Reshaping a nanobody's interface with a Bacillales DNA-binding domain

The starting design was a nanobody (VHH) of 118 residues, modelled against a helical face of a Bacillales protein annotated as methylated-DNA-[protein]-cysteine S-methyltransferase DNA binding domain-containing protein. All structures and binding effects here were computed rather than measured.

Target sequence: MTPFTERVIQLIQNIPEGKVATYGQIASLAGSPRAARQVVRILHSMSKKYQLPWHRVINAQGKIGLKDEQSYYEQLMRLEAEGIAFGQHDWIDLEIFQWKTDKDRC

Starting nanobody: EVQLVESGGGLVQPGGSLRLSCAASGFTYSASNESWVRQAPGKGLEWIGRISSSGSTRYNPSLKSLVTISRDNSKNTLYLQMNSLRAEDTATYYCARVVRDRGSKVYWGQGTTVTVSS

Structure prediction before any mutation:
Amino acid sequence: MTPFTERVIQLIQNIPEGKVATYGQIASLAGSPRAARQVVRILHSMSKKYQLPWHRVINAQGKIGLKDEQSYYEQLMRLEAEGIAFGQHDWIDLEIFQWKTDKDRC
Amino acid sequence: EVQLVESGGGLVQPGGSLRLSCAASGFTYSASNESWVRQAPGKGLEWIGRISSSGSTRYNPSLKSLVTISRDNSKNTLYLQMNSLRAEDTATYYCARVVRDRGSKVYWGQGTTVTVSS
């Protein structure tokens, strides 16, 4: 497992309940800002093995990025149970709900 | 071992009403969110709505006028009231529960079938 993959896994495991992160945010925090698609691939391949809170990762538009309907509604239900509020068209306000890390305080 | 069992499905005429039940057993906190989802033959899943632990409801906007979700905590039972049923409401109806106390996990029932036909 590469060091980037290890960092992505650790970052995702640390997303607080009731917050979300974007794929690009995780890629940037893990040291490779242009690697958002690689974060998607890590989530697809590693979430079951490492029991990742994959539901807390969304796209930069504040929307669930999954196209599979069962996975889409599972993510929606899990986020809502954690206190995420959804607007029109299942939009999530990143100003309110995006994870604010120590890196973002600099 | 949380188990969810839906009941109350069957054949109903267009314009009719039906109430579905979802009985839960196993370890359950009242703080969980409970949802109804349906799947028409040959179609994908359609979220109907949910009721929160505080009794607050949220519905799919396209179904809001046709459905009401309620819960009886003393019976650990979730209800879906459906009115003015049409053939397009023919589907398998599932309940689902999010259990936060043991990490976020969604439990699904086996479903109950509603057929709307004259």
């Amino acid at each position: 497992m590469t060091p980037f993959t290890e960092r992505v896994i650790q970052l995702i495991q640390n997303i607080p309940e009731g917050k979300v992160a974007t794929y690009g945010q995780i890629a940037s925090l893990a040291g490779s800002p242009r690697a958002a698609r690689q974060v998607v691939r890590i989530l697809h391949s590693m979430s079951k093995k490492y029991q990742l809170p994959w539901h807390r990762v969304i796209n930069a538009q504040g929307k669930i990025g999954l196209k599979d309907e069962q996975s889409y509604y599972e993510q929606l239900m899990r986020l809502e149970a954690e206190g995420i509020a959804f607007g029109q068209h299942d939009w999530i306000d990143l100003e309110i709900f995006q994870w604010k890390t120590d890196k973002d305080r600099c | 071992e949380v188990q969810l069992v839906e009941s109350g499905g069957g054949l109903v005429q267009p314009g009719g009403s039906l109430r579905l039940s979802c009985a839960a057993s196993g370890f359950t906190y009242s703080a969980s969110n409970e949802s109804w989802v349906r799947q028409a033959p040959g179609k994908g899943l359609e979220w109907i709505g949910r009721i929160s632990s505080s009794g607050s409801t949220r519905y799919n906007p396209s179904l809001k006028s046709l459905v009401t979700i309620s819960r009886d905590n003393s019976k650990n039972t979730l209800y879906l009231q459906m009115n003015s049923l049409r053939a397009e409401d023919t589907a398998t109806y599932y309940c689902a529960r999010v259990v936060r106390d043991r990490g976020s996990k969604v439990y699904w029932g086996q479903g109950t079938t509603v057929t709307v036909s004259s």

Numbering runs sequentially along each chain and follows no antibody scheme. The nanobody initially leaned on framework tryptophans, with W47 against target Y73 and W108 against target M77. Every change was made in the binder, and each mutant was built on and compared with the best design up to that point, the baseline.

The first mutant was V106E in CDR3, where the valine only grazed target M77. As far as predicted binding went, the change was detrimental, and it was dropped. No reliable pose emerged, but a carboxylate would plausibly be a poor neighbor for the nonpolar methionine.

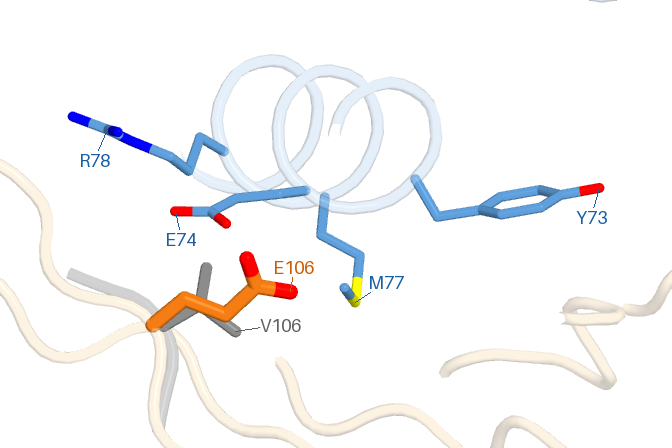
V106E overlaid on the baseline pose near target Y73, E74, M77 and R78, with the old side chain gray, the new one orange and target residues blue. Here and below, any dashes link polar atoms that lie close in one sampled model; some don't hold up in repeat predictions, and the text doesn't count them.

Next came N33Y and S35L in CDR1 with R50K and R58V in CDR2. Of the old residues, only S35 reached the target, brushing its M77. The set seemed unfavorable to modelled binding and was not kept. The mutant could not be placed with confidence, so its contacts offered no explanation.

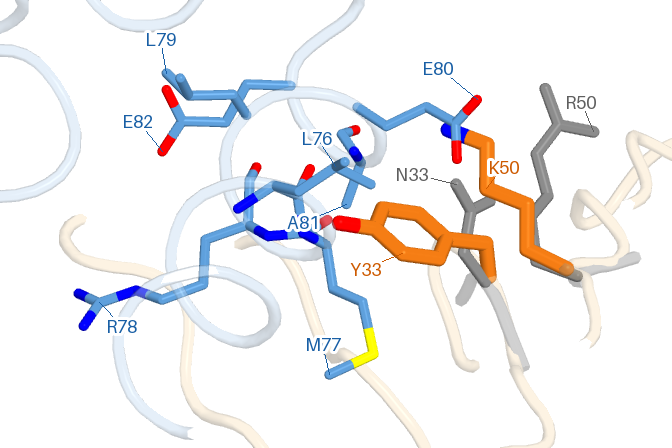
N33Y and R50K overlaid on the baseline pose, with target residues L76 through E82.

N33Y was then combined with V98N, R100I and S104G in CDR3. Binder V98 lightly touched target M77, while the others had no consistent partner. With these changes engineered in, the nanobody was predicted to be a looser partner, and the start remained the baseline. The pose was uncertain. A polar asparagine beside the methionine may have hurt, though any of the changes could have contributed.

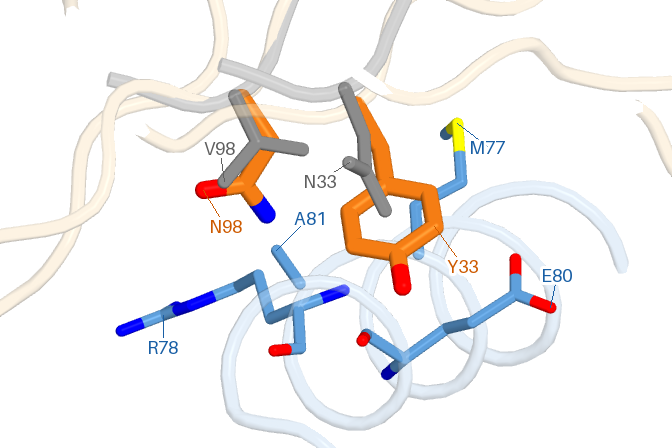
N33Y and V98N overlaid on the baseline pose, with target M77, R78, E80 and A81.

Another mutant joined R58K in CDR2 to G103N, S104W and K105T in CDR3, all at positions with no lasting hold on the target. For predicted binding this was highly beneficial, and it became the baseline.

The nanobody shifted its pose. Its K58 formed a salt bridge with target E80. Binder N103 hydrogen bonded to the backbone of target Q51 and rested on target P53, while binder W104 hydrogen bonded to target E17 and lay against target E17, R78, A81 and E82. Both of these CDR3 residues also used their backbones to hydrogen bond with target R78, which binder T105 only skimmed. In the framework, L45 gained contact with target E69, and W108 with target Q70. An aromatic ring with a hydrogen bond donor probably suited this patch, since it can cover the aliphatic stems of charged side chains while satisfying a carboxylate. Still, the credit belonged to the whole set.

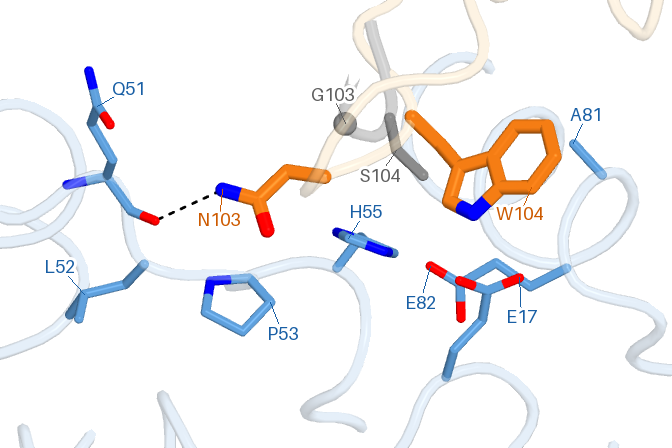
S104W and G103N with target E17, Q51, P53, A81 and E82.

K58G and T105H replaced the lysine paired with target E80 and the threonine at the edge of target R78. Placed in the baseline, they appeared strongly unfavorable to computed binding and were discarded. There was no dependable pose. Glycine cannot make the salt bridge, which was one likely cost, but the bulkier histidine may also have interfered.

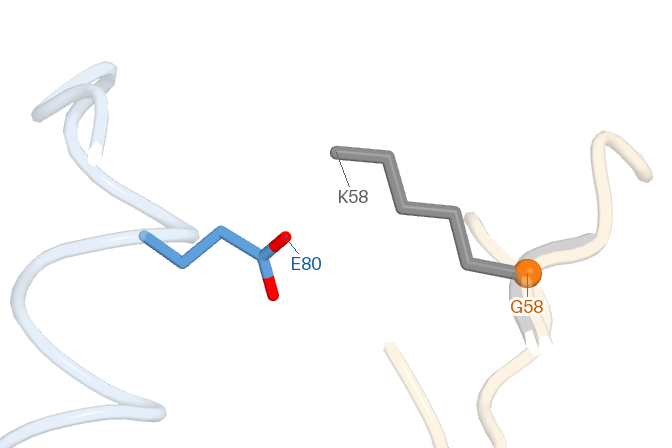
K58G overlaid on the baseline pose beside target E80.

K58S and N103I altered that same lysine and the asparagine that engaged target Q51, P53 and R78. The target was predicted to find this a much looser partner, so the baseline stood. Neither new residue held a steady contact, and binder W104 no longer rested on target R78. Removing polar anchors from both CDR2 and CDR3 may have unseated the neighboring tryptophan.

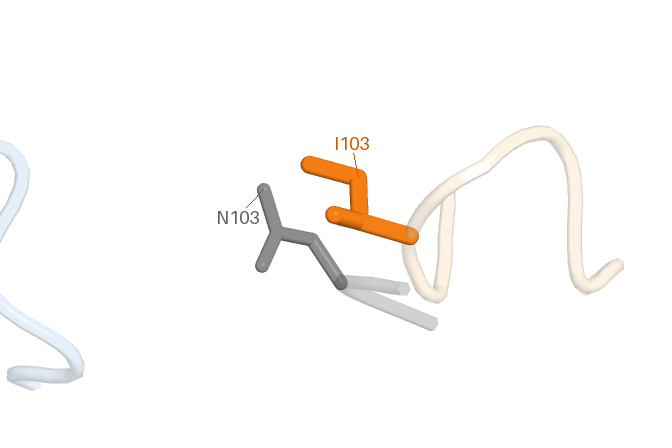
N103I, with the old binder overlaid on the new pose and no target residue near enough to draw.

S32F was a single change in CDR1, where the serine just reached target A81. In terms of modelled binding it was beneficial, and it was carried forward. The phenylalanine sat against that alanine, suggesting that the gain came from covering a small nonpolar spot more fully.

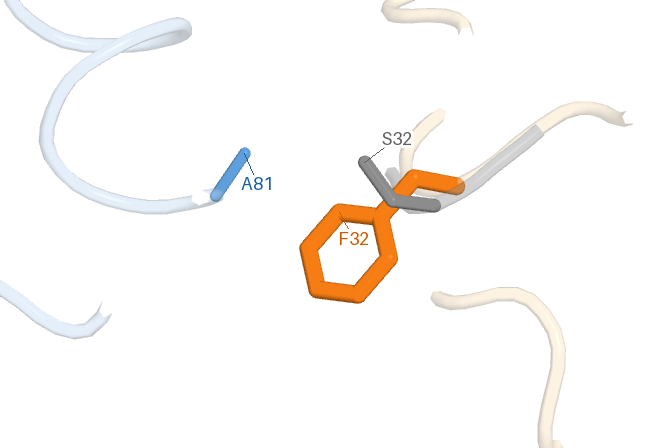
S32F beside target A81.

F32M and W104Y then exchanged that phenylalanine and the tryptophan lying across target E17, R78, A81 and E82. The pair seemed favorable to predicted binding and became the new baseline. Binder M32 only grazed target A81, but Y104 retained the tryptophan's packing partners and its hydrogen bond to target E17. Binder V98 gained contact with target A81, and the bridge from binder K58 to target E80, absent from the preceding model, returned. Tyrosine may have done the same job with less bulk and let its surroundings settle, although neither change was tested alone.

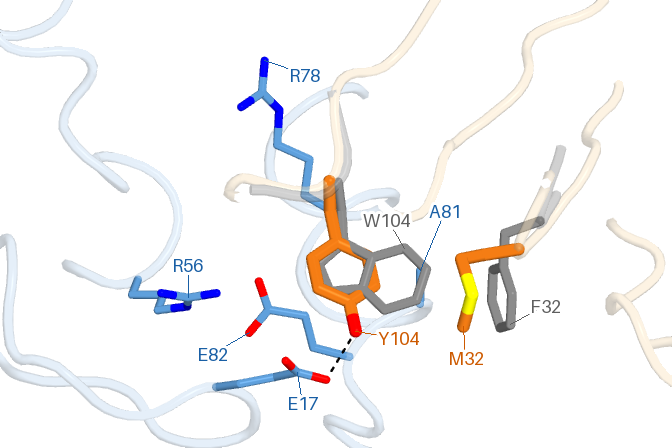
W104Y and F32M with target E17, R56, R78, A81 and E82.

S35W and V106Y came next. Binder S35 had marginal contact with target M77, and V106 by now nestled against target E74, M77 and R78. As far as computed binding went, the pair was severely detrimental and was dropped. No trustworthy pose was found, but large rings in place of small side chains could well have crowded the target helix.

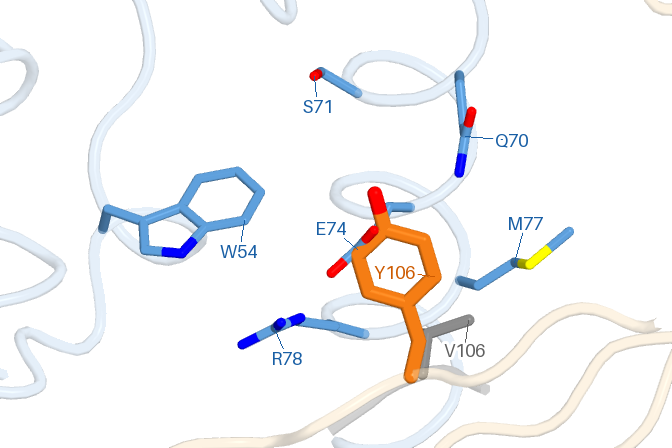
V106Y overlaid on the baseline pose near target Q70, E74, M77 and R78.

S35G and V98M changed the same serine and the valine resting on target M77 and A81. In the baseline they appeared very unfavorable to predicted binding, and neither was kept. The binding geometry was again unresolved. Methionine may have been too long for the valine's space, or glycine may have loosened the strand beneath CDR1.

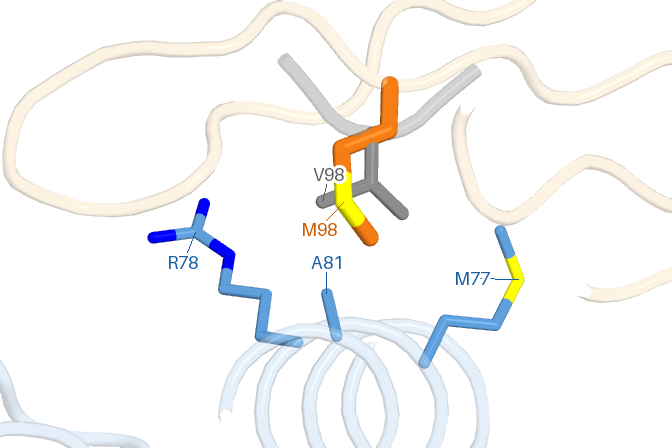
V98M with target M77, R78 and A81.

A broader mutant carried N33Y, S53D, K58R and Y104G. Binder N33 now lay against target A81, S53 in CDR2 had no regular partner, K58 paired with target E80, and Y104 covered the patch around target E17 and R78. With this set built in, the nanobody was expected to be a far looser partner, and the baseline stayed. No pose was convincing. Loss of the ring at position 104 was an obvious suspect, though not an isolated one.

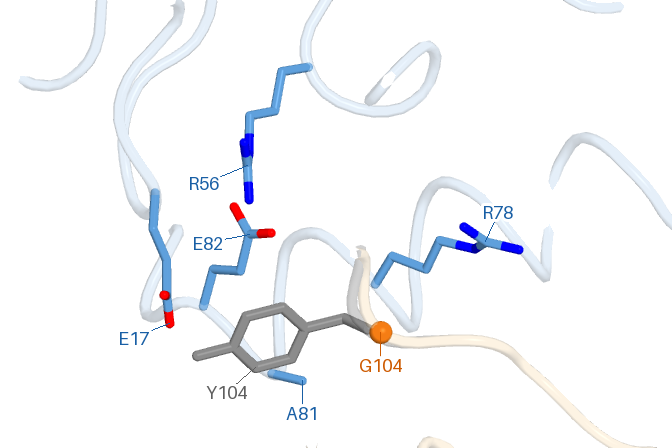
Y104G with target E17, R56, R78, A81 and E82.

S35F, R50F, K58N and V106K were tried together. Binder R50 and K58 both formed salt bridges with target E80, while S35 brushed target M77 and V106 sat against target E74, M77 and R78. For modelled binding the combination was highly detrimental, and it was set aside. Without a reliable pose the cause was unclear, but the changes removed the positive charges facing the glutamate and put a charge beside the methionine.

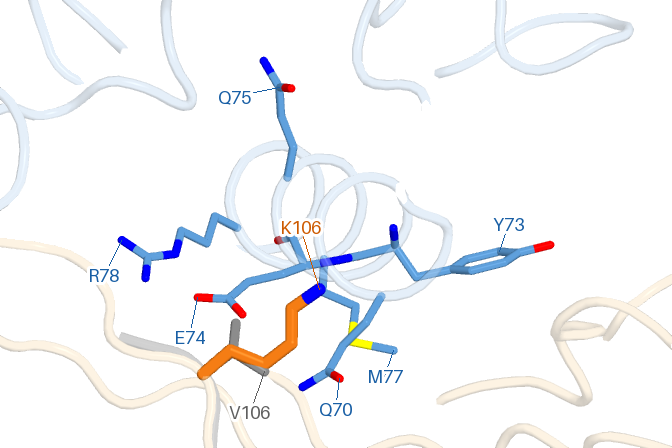
V106K overlaid on the baseline pose near target Y73, E74, M77 and R78.

R102Q and N103Y altered adjacent CDR3 residues. Both originals hydrogen bonded to the backbone of target Q51, with R102 also bonding to target Q13 and N103 contacting target P53 and R78. The pair seemed unfavorable to predicted binding and was not retained. Binder Q102 merely skimmed target R56. Binder Y103 kept the packing on target P53 and its own backbone bond to target R78. The missing hydrogen bonds to target Q13 and Q51 probably explained the decline, which the surviving contacts may have cushioned.

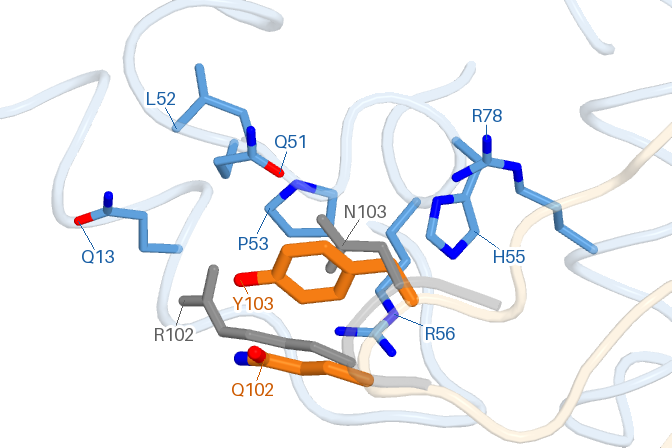
N103Y and R102Q with target Q13, Q51, P53, R56 and R78.

N33Y and Y104G were also tested as a pair, replacing the asparagine on target A81 and the tyrosine bonded to target E17. The target was predicted to find this mutant a much looser partner, leaving the baseline unchanged. Binder Y33 lay against target E80 and A81, but G104 scarcely reached target R78. Elsewhere, binder L45 lost its contact with target Y73, K58 its bridge to target E80, and N103 its bond to target Q51. The ring at 104 may have steadied the wider interface, or the new ring at 33 may have displaced it.

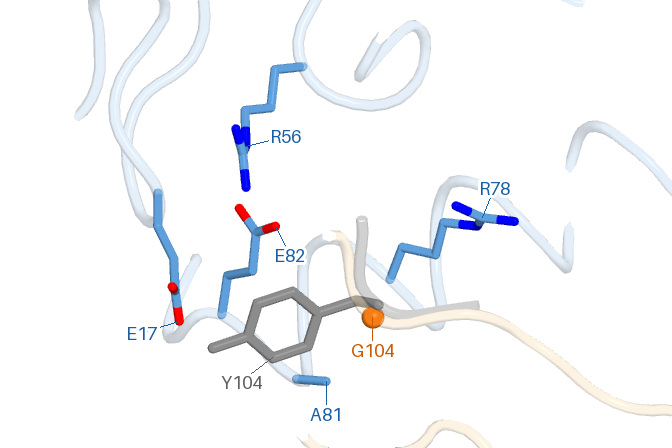
Y104G among target E17, R78, A81 and E82.

R102Q was next paired with V106Q, changing the arginine bonded to target Q13 and Q51 and the valine seated on target E74, M77 and R78. Where computed binding was concerned, this was very detrimental, and it was rejected. The mutant had no credible pose. Since the other R102Q mutant had suffered less, a polar side chain in the valine's place plausibly added to the damage.

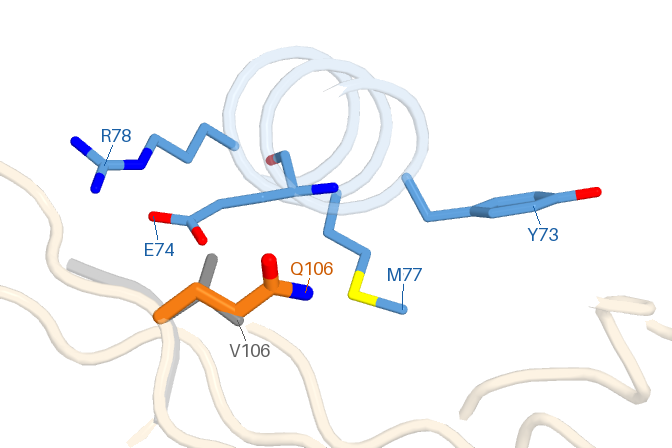
V106Q overlaid on the baseline pose near target Y73, E74, M77 and R78.

K58Y and R102Y put tyrosines in place of the lysine bridging to target E80 and the arginine bonding to target Q13 and Q51. They appeared strongly unfavorable to modelled binding and were not adopted. Binder Y58 found no stable partner, Y102 only brushed target Q51, and N103 came off target P53. Binder Y104 gained a backbone hydrogen bond to target R78, and W108 gained packing and a hydrogen bond with target E74. Those additions apparently could not replace what the long, basic side chains had supplied.

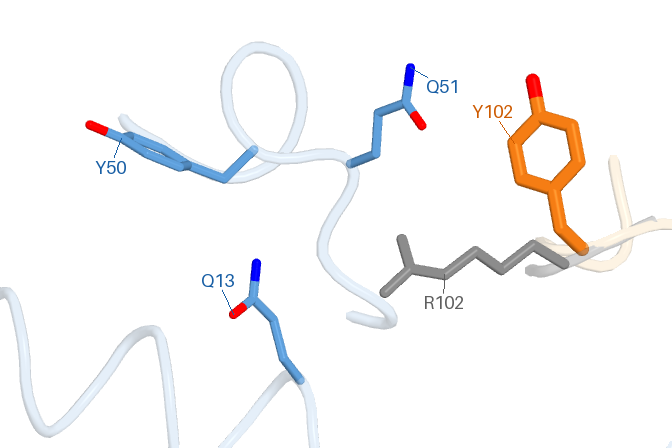
R102Y with target Q13, Y50 and Q51.

The best design overall was the baseline established by F32M and W104Y. It differed from the start by S32M, R58K, G103N, S104Y and K105T, was predicted to bind far better, and had a confidently modelled interface.

Final nanobody: EVQLVESGGGLVQPGGSLRLSCAASGFTYSAMNESWVRQAPGKGLEWIGRISSSGSTKYNPSLKSLVTISRDNSKNTLYLQMNSLRAEDTATYYCARVVRDRNYTVYWGQGTTVTVSS

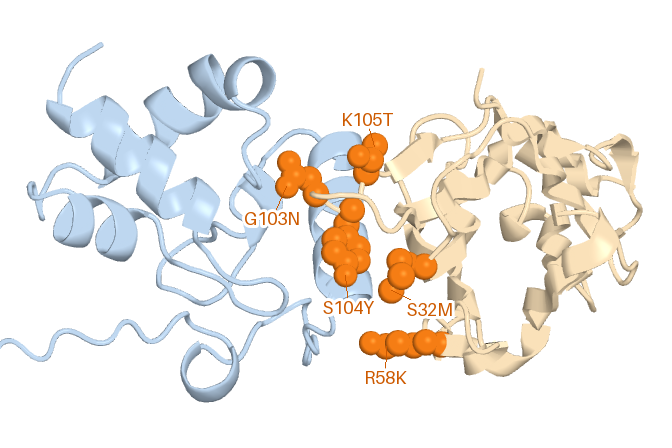
The whole final complex, with the target pale blue, the binder pale orange and side chains that differ from the start as orange spheres.

The predictions favored a binder that covered the target's nonpolar Y73, M77 and A81 and met the polar groups around them. Framework L45, W47 and W108 lay along the target helix from E69 to M77, while the compact A96, V98 and V106 of CDR3 gathered around target M77. At binder position 104, the preferred side chain was an aromatic able to hydrogen bond with target E17, either tyrosine or tryptophan. Around that core, the best model paired binder R50 and K58 with target E80 and binder R100 with target E17, and used binder R102 and N103 as hydrogen bond donors toward the backbone of target Q51. Binder N33 rested on target A81, and a nonpolar residue at binder position 32 was welcome nearby.

The predictions argued most directly against glutamate at binder position 106, which was tested alone. They also disfavored mutants that put other polar or bulky residues there, replaced binder N33, S35 or V98, removed the ring at 104, or gave up K58, R102 or N103. Those changes always came in combinations, so the warning at any single position was less certain.